Nanobody edits against a DUF4258 domain protein

The nanobody covers a tyrosine-rich helical stretch of the target, along with the neighboring loops and a short piece of strand. The target is a DUF4258 domain-containing protein from Lachnospiraceae, and this surface offers aromatic rings, exposed backbone and several charges. All structures and binding effects here are a computer model's predictions, not measurements.

Target sequence: MVNVTKHAYKRMKERCGYSKSTCQRMAEKAFAEGVSHADVSGRLDKYFYQLYCYDYSANNLRIYGEFVYVFSDHNLVTVMLLPNDLKNSVKKTMNIKRKVST

Starting nanobody: QVQLQESGGGLVQPGGSLRLSCAASGLTIRNNLVSWYRQAPGKERELVATTADKDDFTQYADSVKGRFTISRDNAKNTVSLQMNSLKPEDTAVYYCNLAEFRSSTAVYYWGQGTQVTVSS

This is the structural model for those sequences.
């Protein structure tokens, strides 16, 4: 479903230690289940604004696990480490998101 | 159709002021991220200032902080950039950008740019 570019695979391997098959699976999970801009407010919302300002070629940002997946539509461009001070906010947001969907 | 029209560029002496304006049509600036970028010849485009109503978000590049002020007028559907204490290094084409958030994705719109020249 999503396309993991050669560059994005290199980044995921460097930052996450994932195999190629794991990279594809995690990218698909992040796209389907990740925290998006629509799920957030406050401090996380400001964080998403900052990311959009600095990479205006990427239009679909997802936080899943400890990483930010940077998509252009269905193409994974790169991944970044989620800042430590936002991890609890993301965890709370993900818990709420999962409860609503069930 | 969404369109962004910049105006207010020109030639000014160092220490002078200019006010740029970005008029949006085809969608509201409310709850969207509106930014000013600039690009000097031979350089990469850089963020200058950005603002959004939601969560009262405003940021400036360090190089313009204290000299430039971004502001919005929702009734006129415009965003302005007041540029004071202008320096030769502020010479660039200035672009208005709007990021429209559609659920989990952003759609970006760009103006055509307005030239600002600070001549010593």
């Amino acid at each position: 479903m999503v396309n993991v570019t050669k560059h994005a695979y290199k980044r995921m391997k460097e930052r996450c230690g994932y195999s190629k098959s794991t990279c594809q699976r995690m990218a698909e999970k992040a796209f389907a289940e990740g925290v998006s801009h629509a799920d957030v407010s406050g401090r996380l919302d400001k964080y998403f604004y900052q990311l959009y300002c600095y990479d205006y070629s990427a239009n679909n940002l997802r936080i899943y696990g400890e990483f930010v997946y940077v998509f252009s539509d269905h193409n994974l461009v790169t991944v970044m480490l989620l800042p430590n001070d936002l991890k609890n906010s993301v965890k709370k947001t993900m818990n709420i998101k999962r409860k609503v969907s069930t | 159709q969404v369109q962004l029209q910049e105006s207010g560029g020109g030639l000014v002496q160092p220490g002078g002021s200019l006010r740029l304006s970005c008029a949006a049509s085809g969608l509201t600036i409310r709850n969207n991220l509106v930014s000013w970028y600039r690009q000097a010849p031979g350089k990469e485009r850089e963020l200058v200032a950005t603002t959004a109503d939601k969560d009262d978000f405003t940021q400036y590049a360090d190089s313009v902080k204290g000299r430039f002020t971004i502001s919005r007028d929702n009734a006129k559907n415009t965003v302005s950039l007041q540029m004071n204490s202008l320096k030769p290094e502020d010479t660039a084409v200035y672009y208005c950008n709007l990021a429209e958030f559609r659920s989990s994705t952003a759609v970006y719109y760009w103006g055509q740019g307005t030239q600002v020249t600070v001549s010593s």

Numbering runs sequentially along each chain, without an antibody scheme. Each design is built on and compared with the working design, the best one so far.

First, the L33K, A106Y variant versus the starting nanobody: it is predicted to bind far more weakly. The binder's Leu33 in CDR1 originally rests on target Tyr49, and its Ala106 in CDR3 on target Tyr52 and Asn59. The variant has no reliable pose, so its contacts cannot tell us whether the new charge, the added bulk or both are responsible.

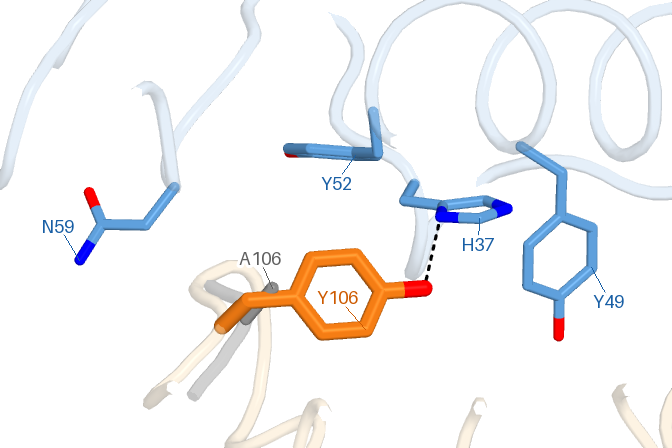
A106Y near target His37, Tyr49, Tyr52 and Asn59, with the old side chain gray, the new one orange and target residues blue. Throughout, dashed lines are the polar contacts of just the one model drawn; only those that persist from model to model count as bonds in the text.

Y108R is expected to improve binding. In CDR3, tyrosine lies against target Tyr56, Ala58 and Asn59 and hydrogen-bonds to the Ala58 backbone. Arginine packs against target Tyr52 and Tyr56 and bonds to the backbone of Tyr52, Asp55, Tyr56 and Ala58. Its guanidinium group, rich in hydrogen-bond donors, probably suits this loop's exposed carbonyls. Y108R joins the working design.

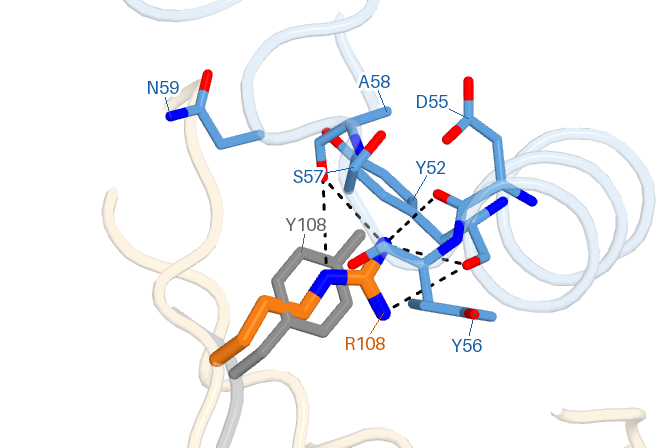
Y108R with target Tyr52, Asp55, Tyr56 and Ala58.

According to the prediction, the S103K variant binds about as well as the working design. Both serine and lysine at this CDR3 position hydrogen-bond to target His37 through the backbone, so the longer side chain seems to add nothing. Serine stays.

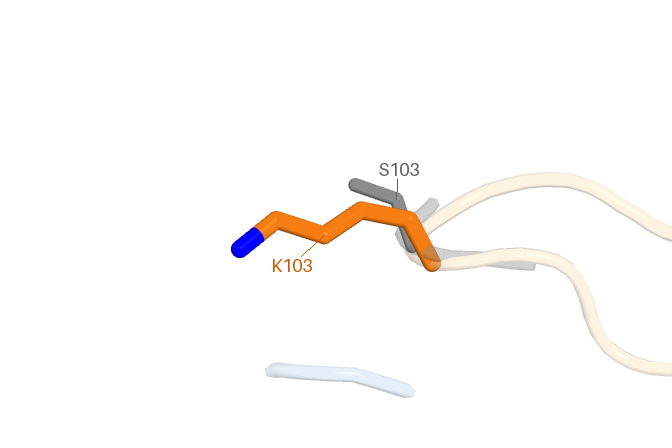
S103K, with no target residue near enough to be drawn.

Once L33N and D55E are introduced, the modelled interaction weakens sharply. The binder's Leu33 sits against target Tyr49 and Cys53, whereas asparagine only grazes Cys53. In CDR2, glutamate loses aspartate's hydrogen bond to the target's Gly42 backbone and remains near the like-charged target Asp45. Binder Gln59 and Ser103 also lose hydrogen bonds. Either edit could be costly, and neither is kept.

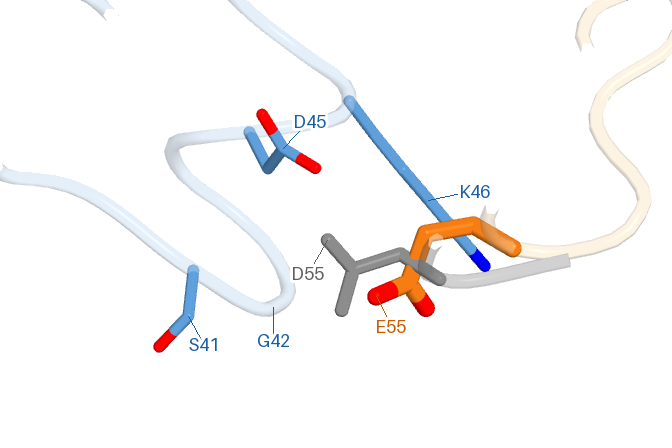
D55E with target Gly42, Asp45 and Lys46.

With F101N and S103G in place, the binder is predicted to underperform the working design. Its Phe101 in CDR3 nestles against target His37, Tyr49 and Tyr52, while asparagine finds no lasting contact. Gly103 trades the bond to target His37 for one to Ala38, and binder Ser104 and Thr105 lose hydrogen bonds. Removing the ring is a plausible cause, but glycine may also loosen the loop.

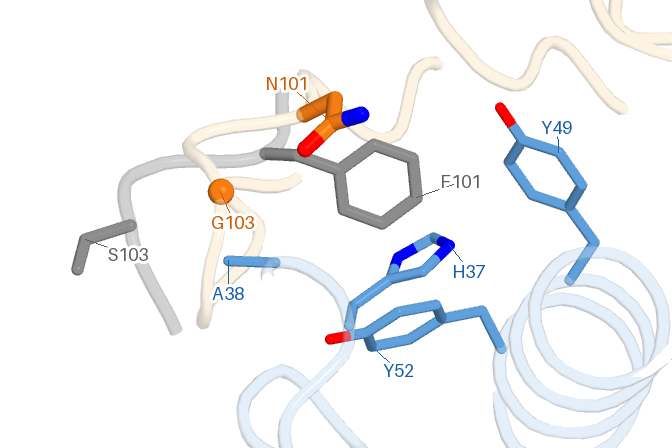
F101N and S103G with target His37, Ala38, Tyr49 and Tyr52.

Applied to the working design, A106V favors binding in the model. Alanine here touches target Tyr52 and forms a backbone hydrogen bond with Asn59. Valine retains both and also packs against Asn59, suggesting that a little more nonpolar bulk fills the space. Elsewhere, binder Arg102 gains a bond to target His37 and binder Gln59 loses one to target Gln50. A106V is carried forward.

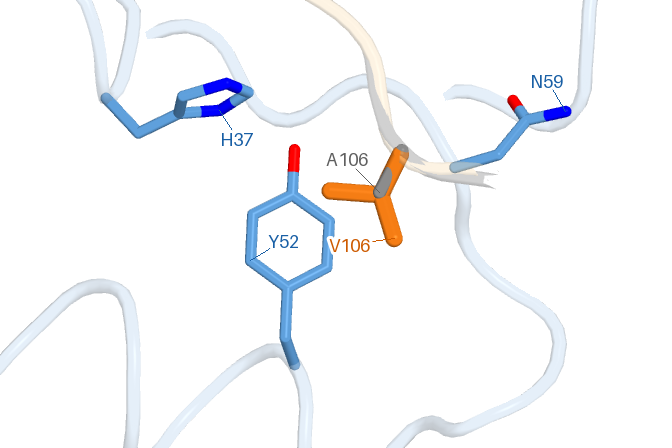
A106V with target His37, Tyr52 and Asn59.

Next, F57Q versus the working design: the variant is predicted to bind more weakly. The binder's Phe57 in CDR2 spans target Lys46, Tyr49 and Gln50, but glutamine reaches only Lys46. A broad ring probably covers this helix face better than a flexible polar chain, so phenylalanine stays.

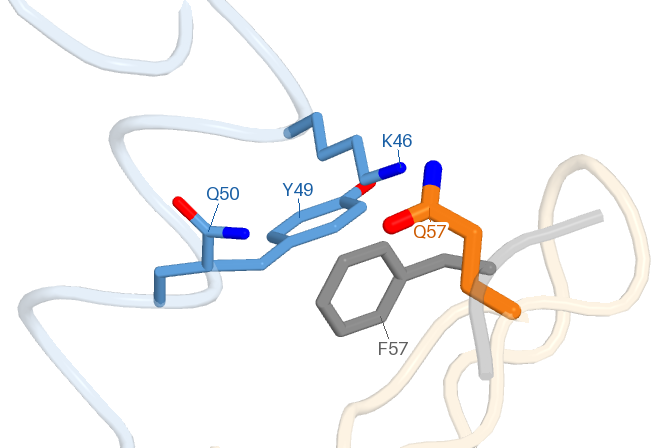
F57Q with target Lys46, Tyr49 and Gln50.

V106Q is expected to weaken binding greatly. Glutamine preserves valine's contacts with target Tyr52 and Asn59 and even adds a hydrogen bond to the Ala58 backbone. However, binder Arg108 loses its bonds to target Asp55 and Ala58. The longer side chain may be competing with the arginine for the same loop.

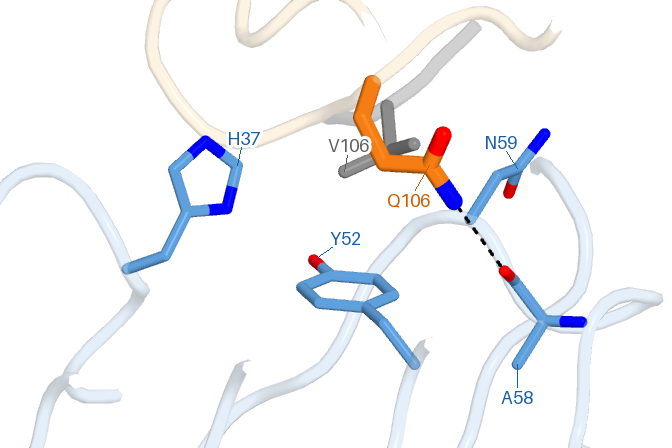
V106Q with target Tyr52, Ala58 and Asn59.

According to the prediction, the S103V, V106A variant binds worse than the working design. Val103 loses serine's backbone bond to target His37 and merely brushes Ser36, His37 and Ala38. Ala106 gives up the packing against target Asn59. Undoing the earlier gain at 106 could be explanation enough, so the effect of Val103 is uncertain.

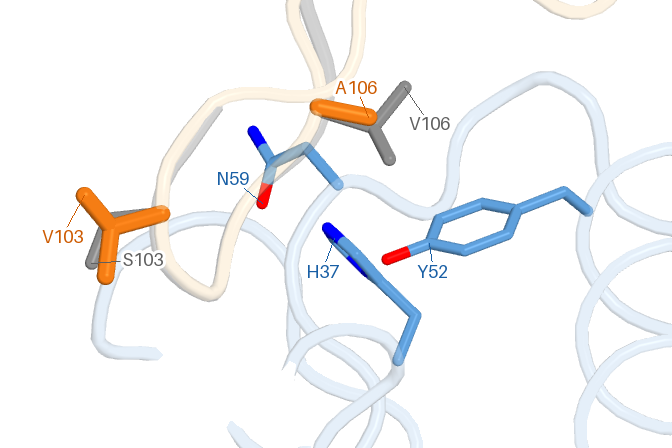
V106A, from the design that also carries S103V, with target His37, Tyr52 and Asn59.

Once K54V and S103V are introduced, the computed interaction weakens. In CDR2, Lys54's salt bridge to target Asp45 gives way to valine packing against Tyr49, and Val103 again misses the bond to target His37. The binder's Asp55 gains a salt bridge with target Lys46, apparently without making up the loss. The cost cannot be divided between the edits.

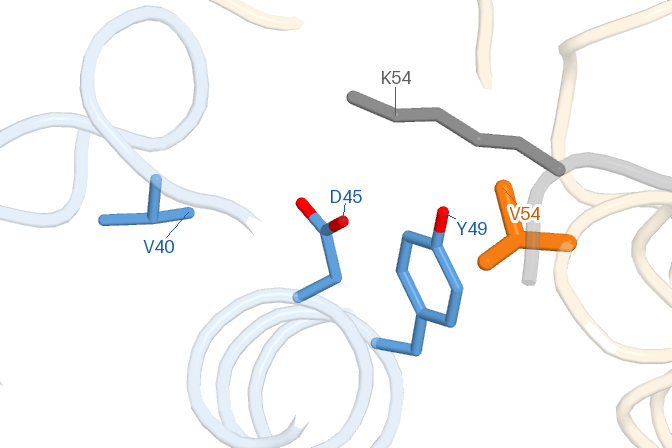
K54V with target Val40, Asp45 and Tyr49.

With S103I and R108S in place, the binder is predicted to fall far behind the working design. Ile103 also lacks the bond to target His37. Ser108 hardly reaches target Tyr56, leaving arginine's backbone bonds and aromatic packing unreplaced, and binder Ser104 lets go of target Arg62. Losing the arginine is the likelier main cause, though it is not isolated here.

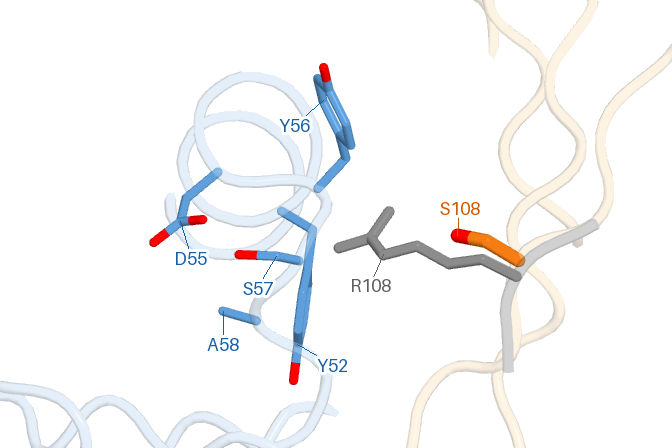
R108S with target Tyr52, Asp55, Tyr56 and Ala58.

Applied to the working design, S104N is roughly neutral for predicted binding. Serine in this CDR3 position hydrogen-bonds to target Arg62. Asparagine bonds to target Ser36 instead and rests against both residues, seemingly an even exchange. The edit is not kept.

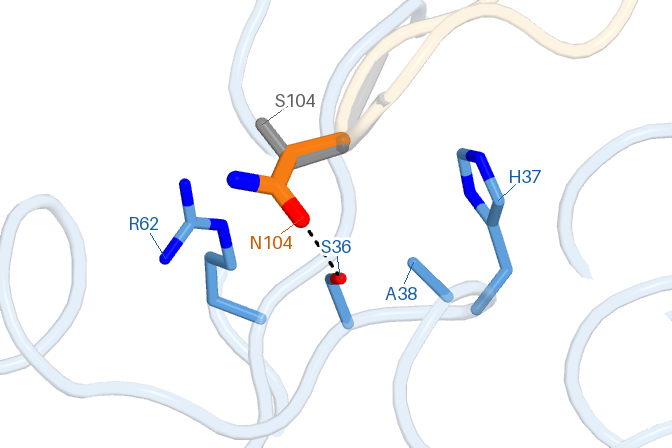
S104N with target Ser36 and Arg62.

Now V106T versus the working design: the variant binds more weakly in the model. Threonine holds on to target Tyr52 and the Asn59 backbone bond, but loses the packing against Asn59. Since it has nearly valine's shape, with a hydroxyl replacing a methyl, the site appears to prefer a nonpolar group.

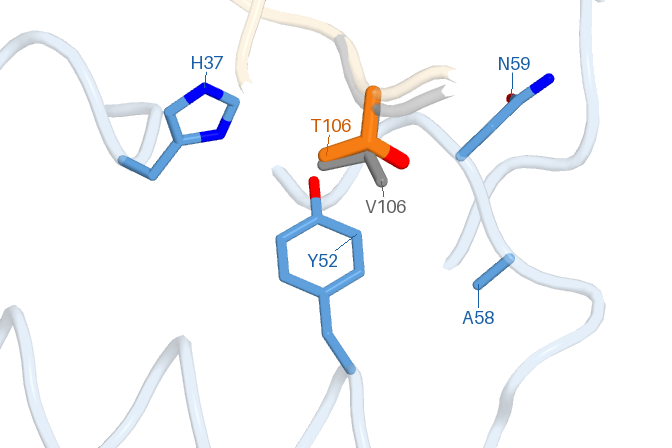
V106T with target Tyr52 and Asn59.

S104D is expected to leave binding about as it is. Aspartate replaces serine's hydrogen bond to target Arg62 with a salt bridge, bonds to Ser36 and packs against both. The contacts look richer, yet they do not explain the flat result; perhaps shedding water from the charges offsets the gain. Serine remains.

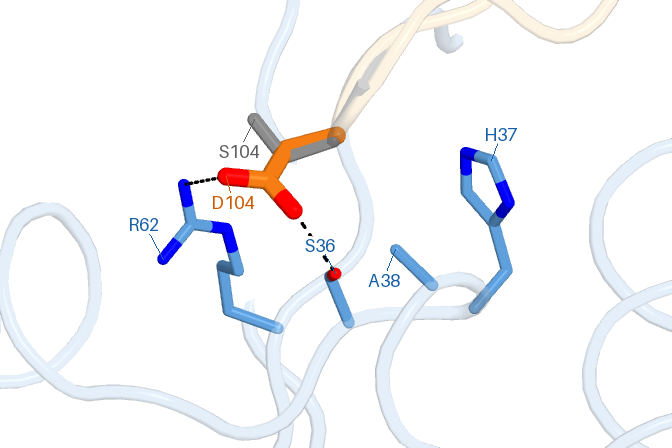
S104D with target Ser36 and Arg62.

According to the prediction, the D55Y, A99V variant binds better than the working design. The binder's Asp55 sits beside the like-charged target Asp45. Tyrosine removes that repulsion, hydrogen-bonds to Asp45, retains the Gly42 backbone bond and extends the packing to Gly42 and Tyr49. Neither alanine nor valine at CDR3 position 99 makes steady target contact. The contacts point to tyrosine, but an indirect contribution from valine remains possible. Both edits are carried forward.

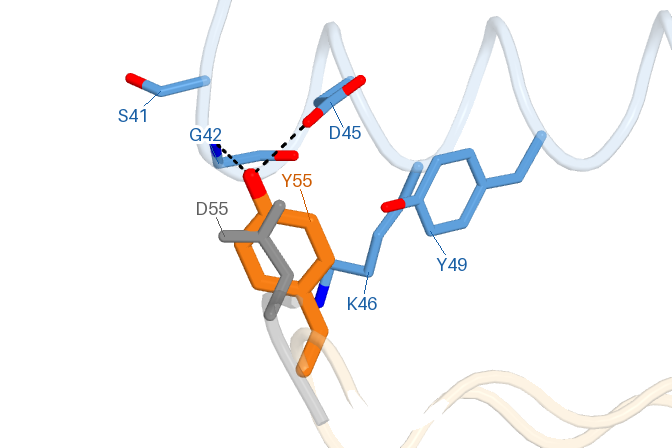
D55Y with target Gly42, Asp45, Lys46 and Tyr49.

Once S104T is introduced, the predicted interaction is essentially unchanged. Threonine maintains serine's hydrogen bond to target Arg62 and adds contact with Ser36. The position seems to tolerate various small polar side chains, and serine is retained.

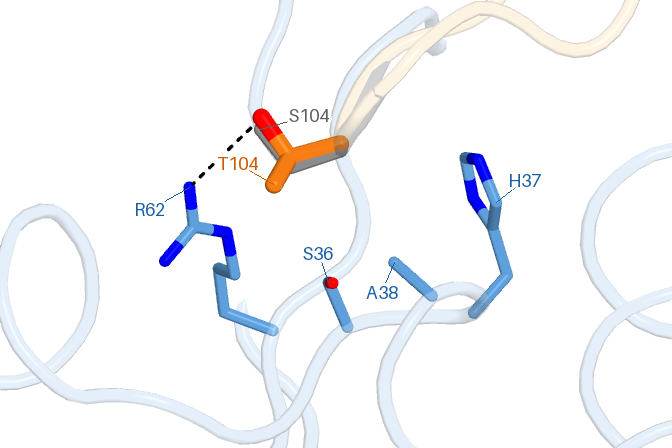
S104T with target Ser36 and Arg62.

With V106A and R108Y in place, the binder is expected to underperform the working design. Ala106 again loses the packing against target Asn59. Tyr108 packs broadly and bonds to the backbone of target Tyr52, Asp55 and Ala58, but lacks arginine's bond to Tyr56. The result agrees with the earlier gains at both positions without separating them.

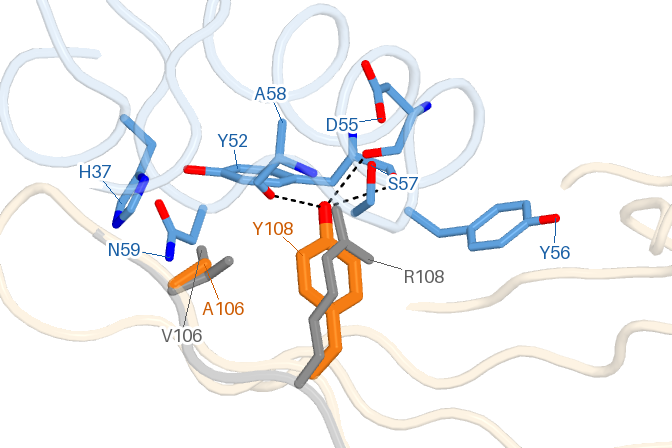
R108Y and V106A with target Tyr52, Asp55, Tyr56, Ala58 and Asn59.

The best design overall carries D55Y, A99V, A106V and Y108R. It has a confidently modelled interface and is predicted to bind far better than the starting nanobody.

Final nanobody: QVQLQESGGGLVQPGGSLRLSCAASGLTIRNNLVSWYRQAPGKERELVATTADKYDFTQYADSVKGRFTISRDNAKNTVSLQMNSLKPEDTAVYYCNLVEFRSSTVVRYWGQGTQVTVSS

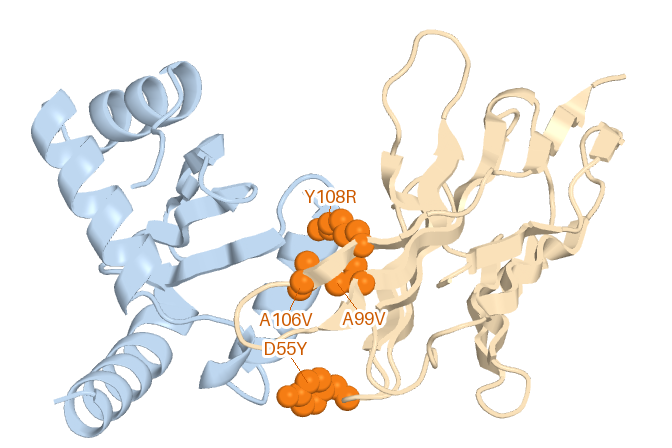
The final complex, with the target pale blue, the binder pale orange and side chains that differ from the start as orange spheres.

For this target, the predictions favor arginine at binder position 108 to engage the backbone from target Tyr52 to Ala58, and compact, nonpolar valine at 106. They favor phenylalanine at 57 on the helix face and tyrosine at 55, tested alongside Val99, next to target Asp45. Binder Leu33, Lys54 and Phe101 also look worth keeping, although each was changed only in a paired edit.

The predictions disfavor threonine or glutamine at binder position 106, glutamine at 57 and probably a short side chain at 108 or an acid at 55. Valine and isoleucine at 103 are suspect, since they lose the backbone bond to target His37 and appear only in designs predicted to be weaker. Position 104 accepts serine, threonine, asparagine or aspartate with little predicted difference.